# Changing an antibody against a polymer-forming cytoskeletal protein

The starting design is an antibody Fv whose heavy chain (HC) and light chain (LC) sit across loops and neighbouring strands of a polymer-forming cytoskeletal protein from Actinomycetes.

Target sequence: MRTENGKIENRTTLTEYLQLHGMWVGDCTVTHGAHLQLHGTITGDLTVGKGSTATVHGMVSGHLTAIGRVEVAGMVVGRATGGGLTVARGAHVGR

Starting design: VH: EVQLVESGGGLVQPGGSLRLSCAASGFTLSDYFIHWVRKAPGKGLEWVARIDPDDGETRYADSVKGRFTISADTSKNTAYLQMNSLRAEDTAVYYCSRDDGNGPRRFDYWGQGTLVTVSS VL: DIQMTQSPSSLSASVGDRVTITCRASQDIIDFLAWYQEKPGKAPKLLIYSADKLQSGVPSRFSGSRSGTDFTLTISSLQPEDFATYYCQQSINLPWTFGQGTKVEIK

This is the structural model for those sequences.
């Protein structure tokens, strides 16, 4: 299981499992059946594609698009949309 | 009705080659991930390979990497497993299955399986 | 790779018995756990997905539960058609891995 405590820069896609406690700088697309376990921050938009999944305990500063399954337990500053979206009690979603 | 039908299994010598087919009906192949999973005699299930037919992205178990190639022809709604350099330990029933693309990531439909026997 | 350890490897049971099969993941897989039933000469059949959700068309006597990395399949009242081998499978990361199987036999 891969865990990252630092910054990830110059990447736009995630194609393998990642537990992120640090920061993903910019937009993140989770694709090809990957899973993102987000405890830290994505500074841009998060898109979770077909067959891919995420849990958001930390923050997405932009918008969330959940085609695959996404549970939000933390914060999405922008809009959160998509058929795969679940928002836990106490989570914060902007618009 | 969703169906997956495997074909192409048979008896082959060690070092030989065989091509399996997985014909899909009742759904569009490119909307799903397609996997091969095998069951060797007296053993459990082992994941073998996956393809995303949308863009051709593939993944392989280490035990078959470099020897097996998964592919798809979306115009025929069919996936394939090309098996080269076959070994006795590749003897198994080979199943194709689809991966429900909406996570929870499960094999919701399986074919009936096709038997591959690698024996001298 | 994530190892899935099933227990027991086999069991004997009578029709009407409550049967419990367990599966332990070697690391956290959240709820990305499925249970399959396999009968001789037939393809595996999905029973439970997301640890505790019943697949469409599967009888309600089948249920799943999770406690941390321990997962349980329960058959509340075993029927003659339930004599089979059962596998758990994690789907959080490739390679997706199966437990070694639990054979449920008539006795």

HC Phe33 rests against target His32, Gly33 and Lys50. HC Arg50 and Arg105 form hydrogen bonds to the backbone of the target's loops, and HC Asp52 makes a salt bridge with target Lys50. LC Ile30, Phe32, Ile92 and Asn93 cover a patch around target Tyr17 and His35. Numbering runs sequentially along each chain.

Every structure and binding verdict here comes from computation, not experiment. Each variant is compared with the parent sequence, meaning the best design up to that point.

## HC Arg59→Asn / LC Ile92→Asn

Problem: HC Arg59 hydrogen-bonds to the backbone of target Thr15, and LC Ile92 lies against target Tyr17 and His35. What does changing both to asparagine do to the interaction?

Solution: It is predicted to loosen the interaction, so the parent sequence stays. No reliable bound structure emerges. Asparagine lacks both arginine's reach and isoleucine's nonpolar surface, and either loss could be responsible.

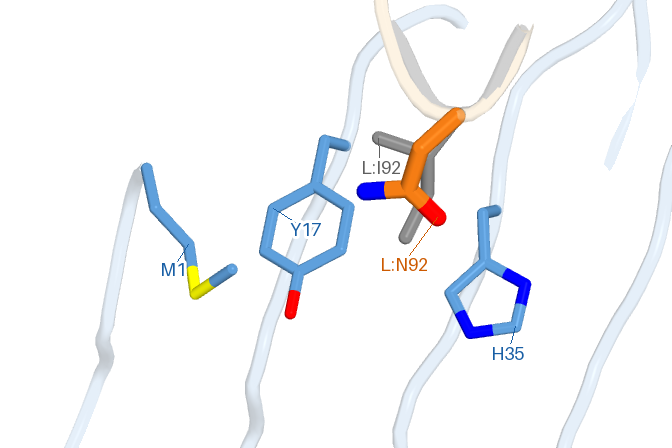
LC Ile92→Asn overlaid on the parent's pose, with the old side chain gray, the new one orange, and target Met1, Tyr17 and His35 blue. The close-ups each come from a single predicted structure, whose polar contacts are dashed; the discussion ignores those that don't recur across predictions.

## HC Asn102→Asp

Problem: HC Asn102, in CDR-H3, only grazes target Gly51, Ile67 and Arg69. Does an aspartate here gain or lose affinity?

Solution: It gains predicted affinity and is carried forward. Asp102 makes only faint contact with target Arg69, so direct contacts explain little. A negative charge may suit a region that includes target Arg69 and Lys50.

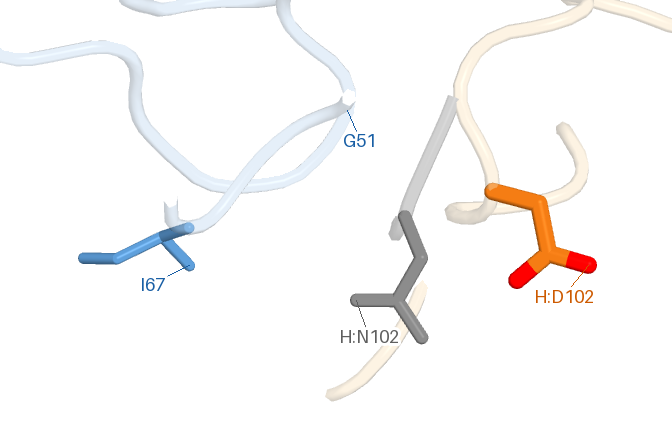
HC Asn102→Asp with target Gly51 and Ile67.

## HC Tyr32→Val / HC Gly103→Leu

Problem: HC Tyr32 brushes target Lys50, while HC Gly103 skims target Gly51 and Thr53. With valine and leucine in their places, does binding improve on the parent sequence?

Solution: No, predicted binding declines sharply, and both changes are dropped. The variant cannot be placed with confidence. Leucine may crowd a turn that needs glycine, or losing tyrosine may unsettle CDR-H1.

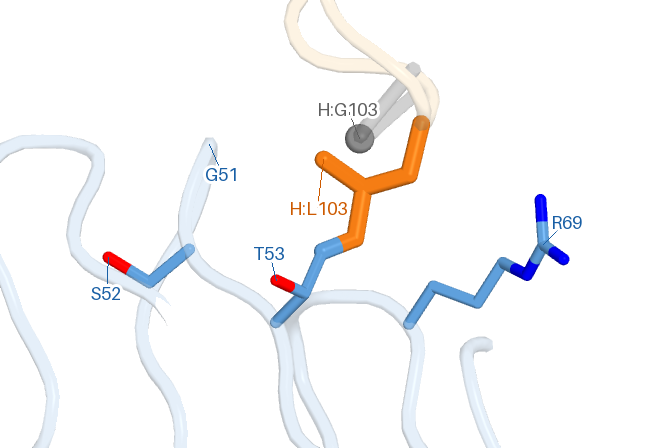
HC Gly103→Leu with target Gly51, Ser52, Thr53 and Arg69.

## LC Phe32→Tyr

Problem: LC Phe32 sits against target His35. True or false: a tyrosine here would outperform the parent sequence?

Solution: False, it is expected to underperform, and phenylalanine stays. The bound arrangement is uncertain. Tyrosine adds only a hydroxyl, which may be costly to bury without a suitable partner.

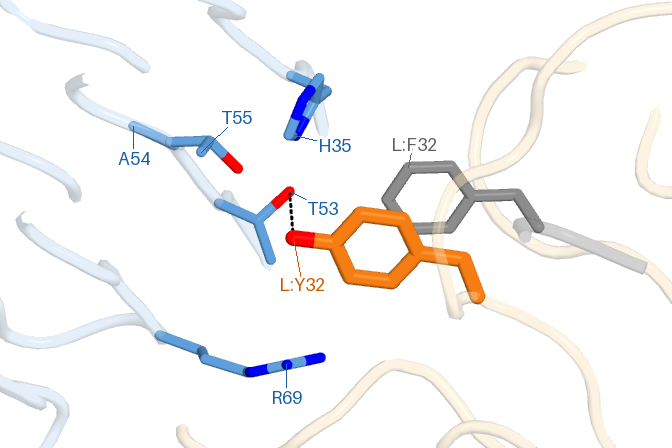
LC Phe32→Tyr with target His35, Thr53, Ala54, Thr55 and Arg69.

## HC Gly103→Ser / LC Phe32→Trp

Problem: HC Gly103 lightly touches target Gly51 and Thr53, and LC Phe32 meets target His35. Is binding worse or better with serine and tryptophan, respectively?

Solution: Much worse, by prediction, so neither is kept. There is no dependable model of this complex. Both changes add bulk where room may be limited, but their effects cannot be separated.

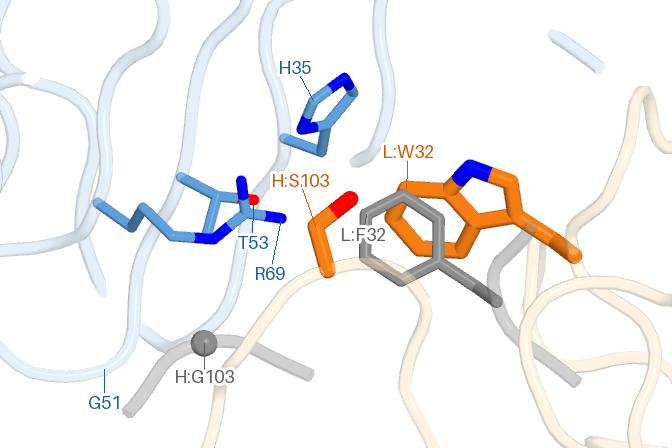
LC Phe32→Trp / HC Gly103→Ser with target His35, Gly51, Thr53 and Arg69.

## HC Gly101→Val

Problem: HC Gly101 makes only passing contact with target Gly51 in the parent sequence. What does valine do to the interaction?

Solution: It tightens the modelled interaction and joins the parent sequence. Val101 leans on target Lys50 and forms a hydrogen bond with target Gly51, backbone to backbone. LC Asn93 also gains a bond to the backbone of target Tyr17.

In exchange, target Lys50 loses its bonds to HC Ser30 and Asp52, and HC Arg105 releases target Gly33. Valine may compensate by stiffening the loop and covering the nonpolar stem of the lysine.

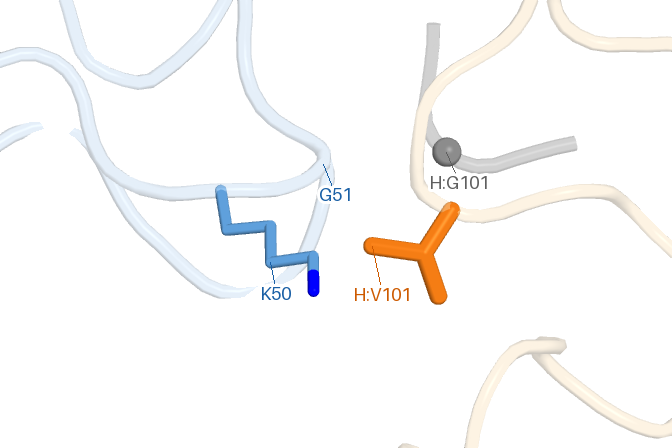
HC Gly101→Val with target Lys50 and Gly51.

## HC Arg50→Tyr / HC Val101→Arg / HC Asp102→Thr

Problem: HC Arg50 bonds to the backbone of target His32, HC Val101 holds target Lys50 and Gly51, and HC Asp102 now forms a salt bridge with that lysine. Does changing them to tyrosine, arginine and threonine gain or lose affinity?

Solution: It loses a great deal of predicted affinity, and the parent sequence stands. No clear binding mode appears. Removing an acid and adding a positive charge near target Lys50 could hurt, as could losing HC Arg50.

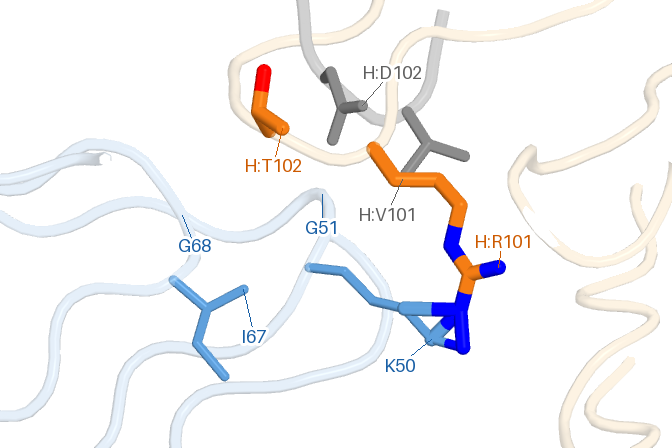
HC Val101→Arg / HC Asp102→Thr with target Lys50, Gly51, Ile67 and Gly68.

## HC Phe33→Trp / HC Asp99→Gln / LC Gln27→Leu

Problem: HC Phe33 now rests on target Gly51, while HC Asp99 and LC Gln27 have no lasting target contact. Do tryptophan, glutamine and leucine at these positions improve binding?

Solution: Yes, computed binding improves, and all three are carried forward. HC Trp33 spans target His32, Gly33, Lys50 and Gly51. HC Gln99 just reaches target Gly51, and LC Leu27 meets target Met1.

HC Asp52 and Asp54 gain salt bridges to target Lys50, and HC Arg105 recovers its bond to target Gly33, though HC Asp55 loses its bond to target His32. The larger ring plausibly bridges the two target loops better, but this variant alone cannot assign credit.

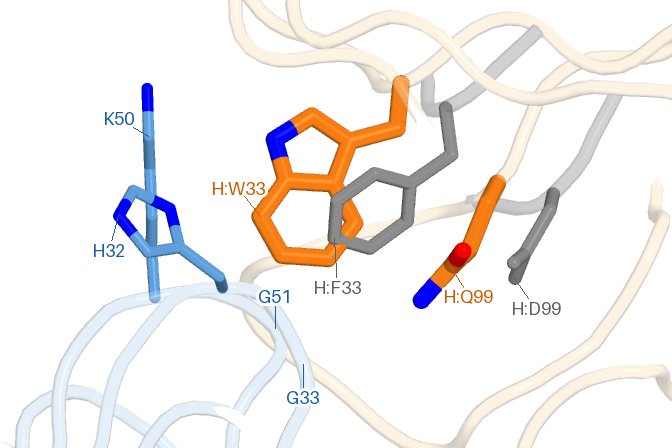
HC Phe33→Trp / HC Asp99→Gln with target His32, Gly33, Lys50 and Gly51.

## HC Arg50→Ser / LC Ile92→Ser

Problem: HC Arg50 holds the backbone of target His32, and LC Ile92 nestles against target Met1, Tyr17 and His35. True or false: serine at both positions would outperform the parent sequence?

Solution: False, it is predicted to fall far short and is set aside. Its placement is unresolved. Serine is probably too short for the arginine's hydrogen bond and too small and polar to replace isoleucine, though either loss might dominate.

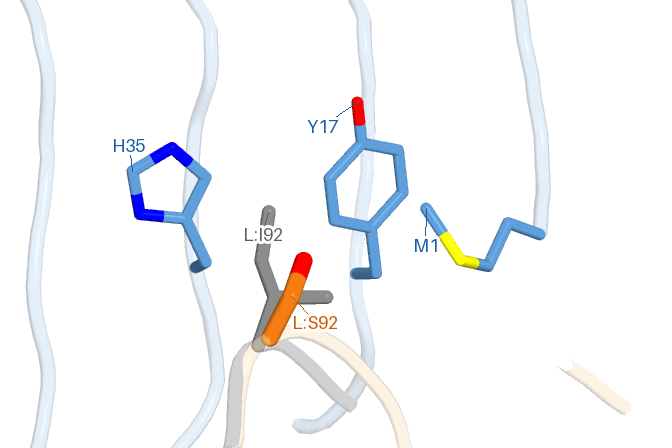
LC Ile92→Ser overlaid on the parent's pose, with target Met1, Tyr17 and His35.

## HC Trp33→Phe

Problem: HC Trp33 covers target His32, Gly33, Lys50 and Gly51. Is binding worse or better with phenylalanine restored?

Solution: Far worse in the prediction, so tryptophan stays. HC Phe33 keeps no stable target contact, and HC Val101 stops pressing against target Gly51. This isolates tryptophan's importance in the current background. Glycines leave the target's backbone exposed, and a broad indole ring probably covers it better.

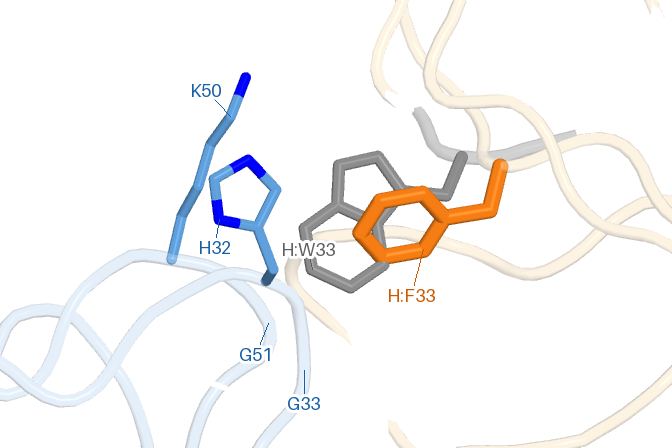
HC Trp33→Phe with target His32, Gly33, Lys50 and Gly51.

## HC Arg105→Leu

Problem: HC Arg105 hydrogen-bonds to the backbone of target Gly33 and Ala34, and both touches and bonds to target Thr53. What does leucine do to the interaction?

Solution: It loosens the predicted interaction and is not kept. Leu105 settles against target Gly51, and LC Phe32 picks up target Arg69. Leucine's side chain cannot form hydrogen bonds, and the new packing apparently fails to replace them.

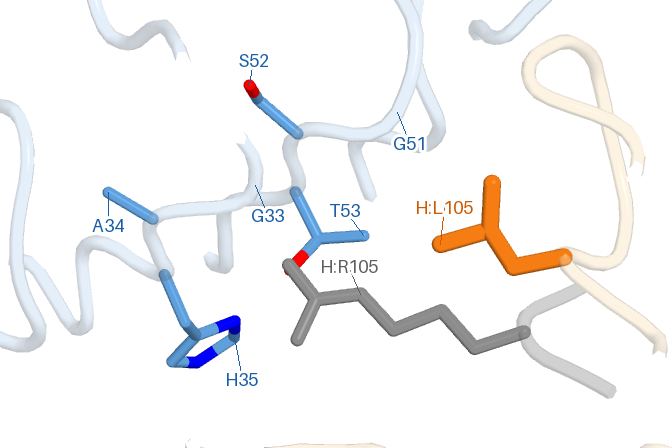
HC Arg105→Leu with target Gly33, Ala34, His35, Gly51, Ser52 and Thr53.

## HC Glu57→Asn / LC Leu33→Val

Problem: HC Glu57 lies against target His32, while LC Leu33 has no consistent target contact. Does the variant with asparagine and valine gain or lose affinity?

Solution: It gains computed affinity and becomes the parent sequence. HC Asn57 still meets target His32 and LC Val33 stays out of the interface, so the contacts do not explain the gain.

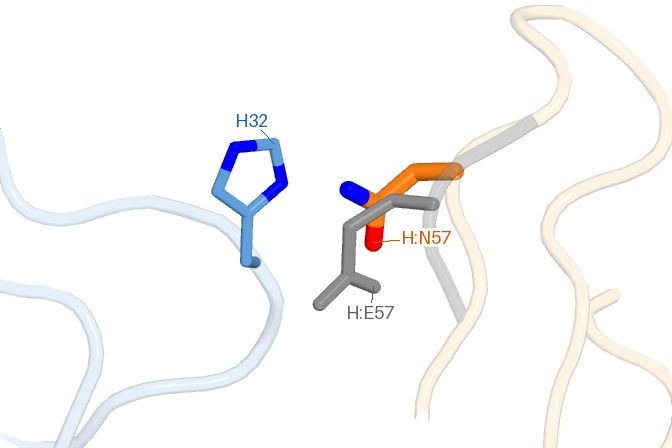
HC Glu57→Asn with target His32.

## HC Gly103→Asp

Problem: HC Gly103 now sits just within reach of target Arg69. Does aspartate improve binding over the parent sequence?

Solution: No, modelled binding declines, and glycine stays. Asp103 makes fuller contact with target Arg69, but HC Val101 loses its packing against target Gly51. Adding a side chain may distort CDR-H3, which would also fit the earlier variants containing leucine or serine here.

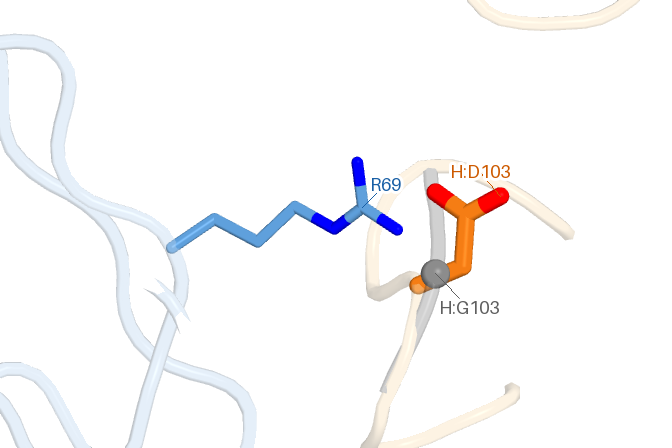
HC Gly103→Asp with target Arg69.

## HC Arg50→Ser

Problem: HC Arg50 donates a hydrogen bond to the backbone of target His32. True or false: serine here, with no other change, would outperform the parent sequence?

Solution: False, it is expected to underperform badly, so arginine remains. No trustworthy pose is found. This change is damaging by itself, suggesting that arginine's long reach helps anchor the target loop.

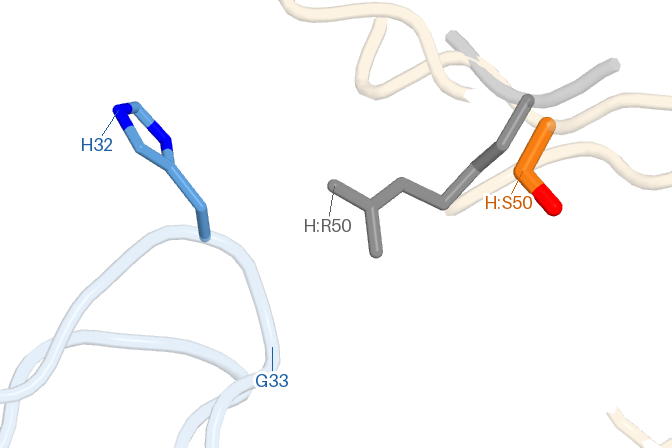
HC Arg50→Ser with target His32 and Gly33.

## HC Gly103→Asp / LC Leu27→Phe

Problem: HC Gly103 grazes target Arg69, and LC Leu27 now lies against target Arg2 and Tyr17. Is binding worse or better with aspartate and phenylalanine?

Solution: Worse, as computed, and both are dropped. HC Asp103 forms a salt bridge with target Arg69, HC Pro104 gains contact with target Gly51 and Thr53, and LC Phe27 keeps leucine's partners. However, LC Asp28 loses its bonds to target Tyr17 and Gln19, and LC Ile92 leaves target His35. Those losses seem to outweigh the salt bridge.

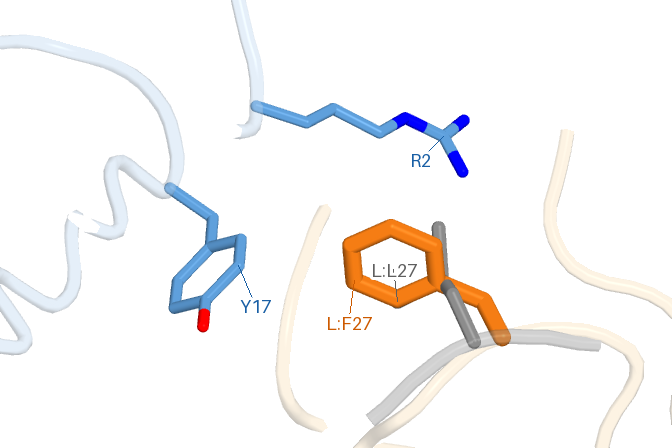
LC Leu27→Phe with target Arg2 and Tyr17.

## HC Arg105→Gln

Problem: HC Arg105 bonds to target Thr53 and the backbone of target Gly33 and Ala34. What does glutamine do to the interaction?

Solution: It is predicted to loosen the interaction greatly, so arginine stays. Gln105 bonds instead to the backbone of target Gly51 and rests on target Thr53. Contacts appear with target Met1 and Thr15, but LC Asp28 loses its bonds to target Tyr17 and Gln19, and LC Ile30 leaves target Gln37. Like leucine, glutamine probably lacks the length and array of donors this site favors.

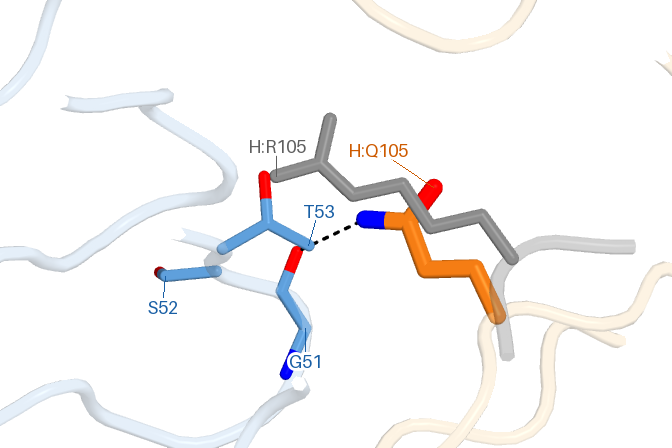
HC Arg105→Gln, with the parent overlaid on the variant's pose, beside target Gly51, Ser52 and Thr53.

## LC Phe32→Arg

Problem: LC Phe32 presses its ring against target His35. Does arginine gain or lose affinity?

Solution: It loses predicted affinity, and phenylalanine is retained. Arg32 hydrogen-bonds to target His35 and Thr53, but HC Arg105 loses its own bond to that threonine, and HC Trp33 parts from target Lys50. The arginines may compete. Together with the tyrosine and tryptophan variants, this suggests a compact nonpolar ring fits best.

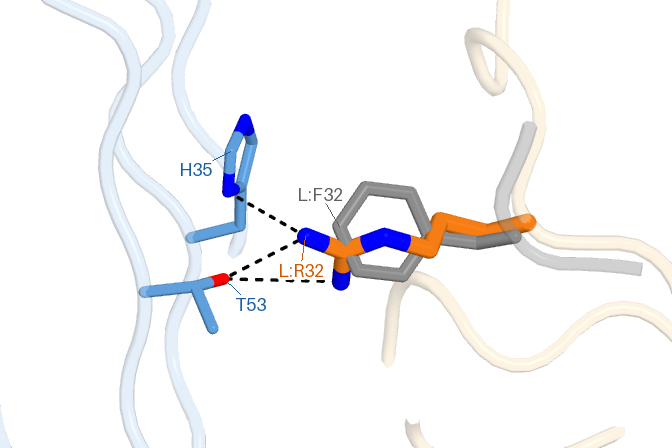
LC Phe32→Arg with target His35 and Thr53.

## The resulting design

The best design carries HC Phe33→Trp / Glu57→Asn / Asp99→Gln / Gly101→Val / Asn102→Asp and LC Gln27→Leu / Leu33→Val. It is predicted to bind far better than the starting design, with a confidently modelled interface.

Final sequence: VH: EVQLVESGGGLVQPGGSLRLSCAASGFTLSDYWIHWVRKAPGKGLEWVARIDPDDGNTRYADSVKGRFTISADTSKNTAYLQMNSLRAEDTAVYYCSRQDVDGPRRFDYWGQGTLVTVSS VL: DIQMTQSPSSLSASVGDRVTITCRASLDIIDFVAWYQEKPGKAPKLLIYSADKLQSGVPSRFSGSRSGTDFTLTISSLQPEDFATYYCQQSINLPWTFGQGTKVEIK

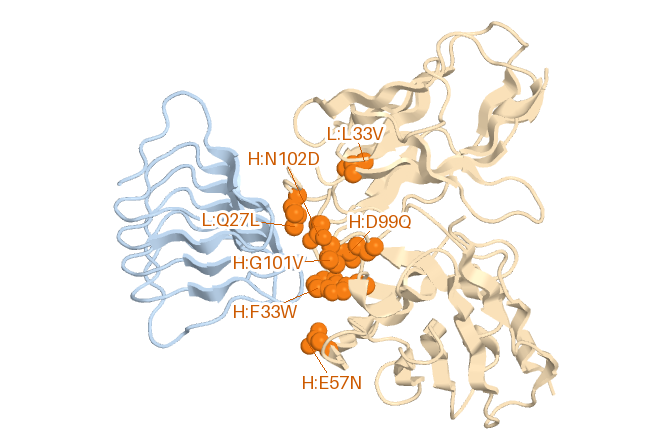
The whole complex, with the target pale blue, the binder pale orange and side chains that differ from the start as orange spheres.

## What this target wants from a binder

The predictions favor a heavy chain that grips the target's loops at His32–Ala34 and Lys50–Gly51. That means a broad tryptophan at HC 33, a compact nonpolar valine at HC 101, and arginines at HC 50 and 105 to reach exposed backbone. Acids suit the surroundings of target Lys50: HC Asp52 and Asp54 pair with it, and aspartate is preferred to asparagine at HC 102.

On the light chain, they favor nonpolar cover for target Tyr17 and His35 from LC Leu27, Phe32 and Ile92, flanked by hydrogen bonds from LC Asp28 and Asn93. Of these, only Phe32 is tested alone.

The predictions argue against shortening either anchoring arginine, shrinking HC Trp33, making LC Phe32 larger or more polar, or giving HC Gly103 a side chain. They also disfavor adding a salt bridge or hydrogen bond at the expense of these core contacts.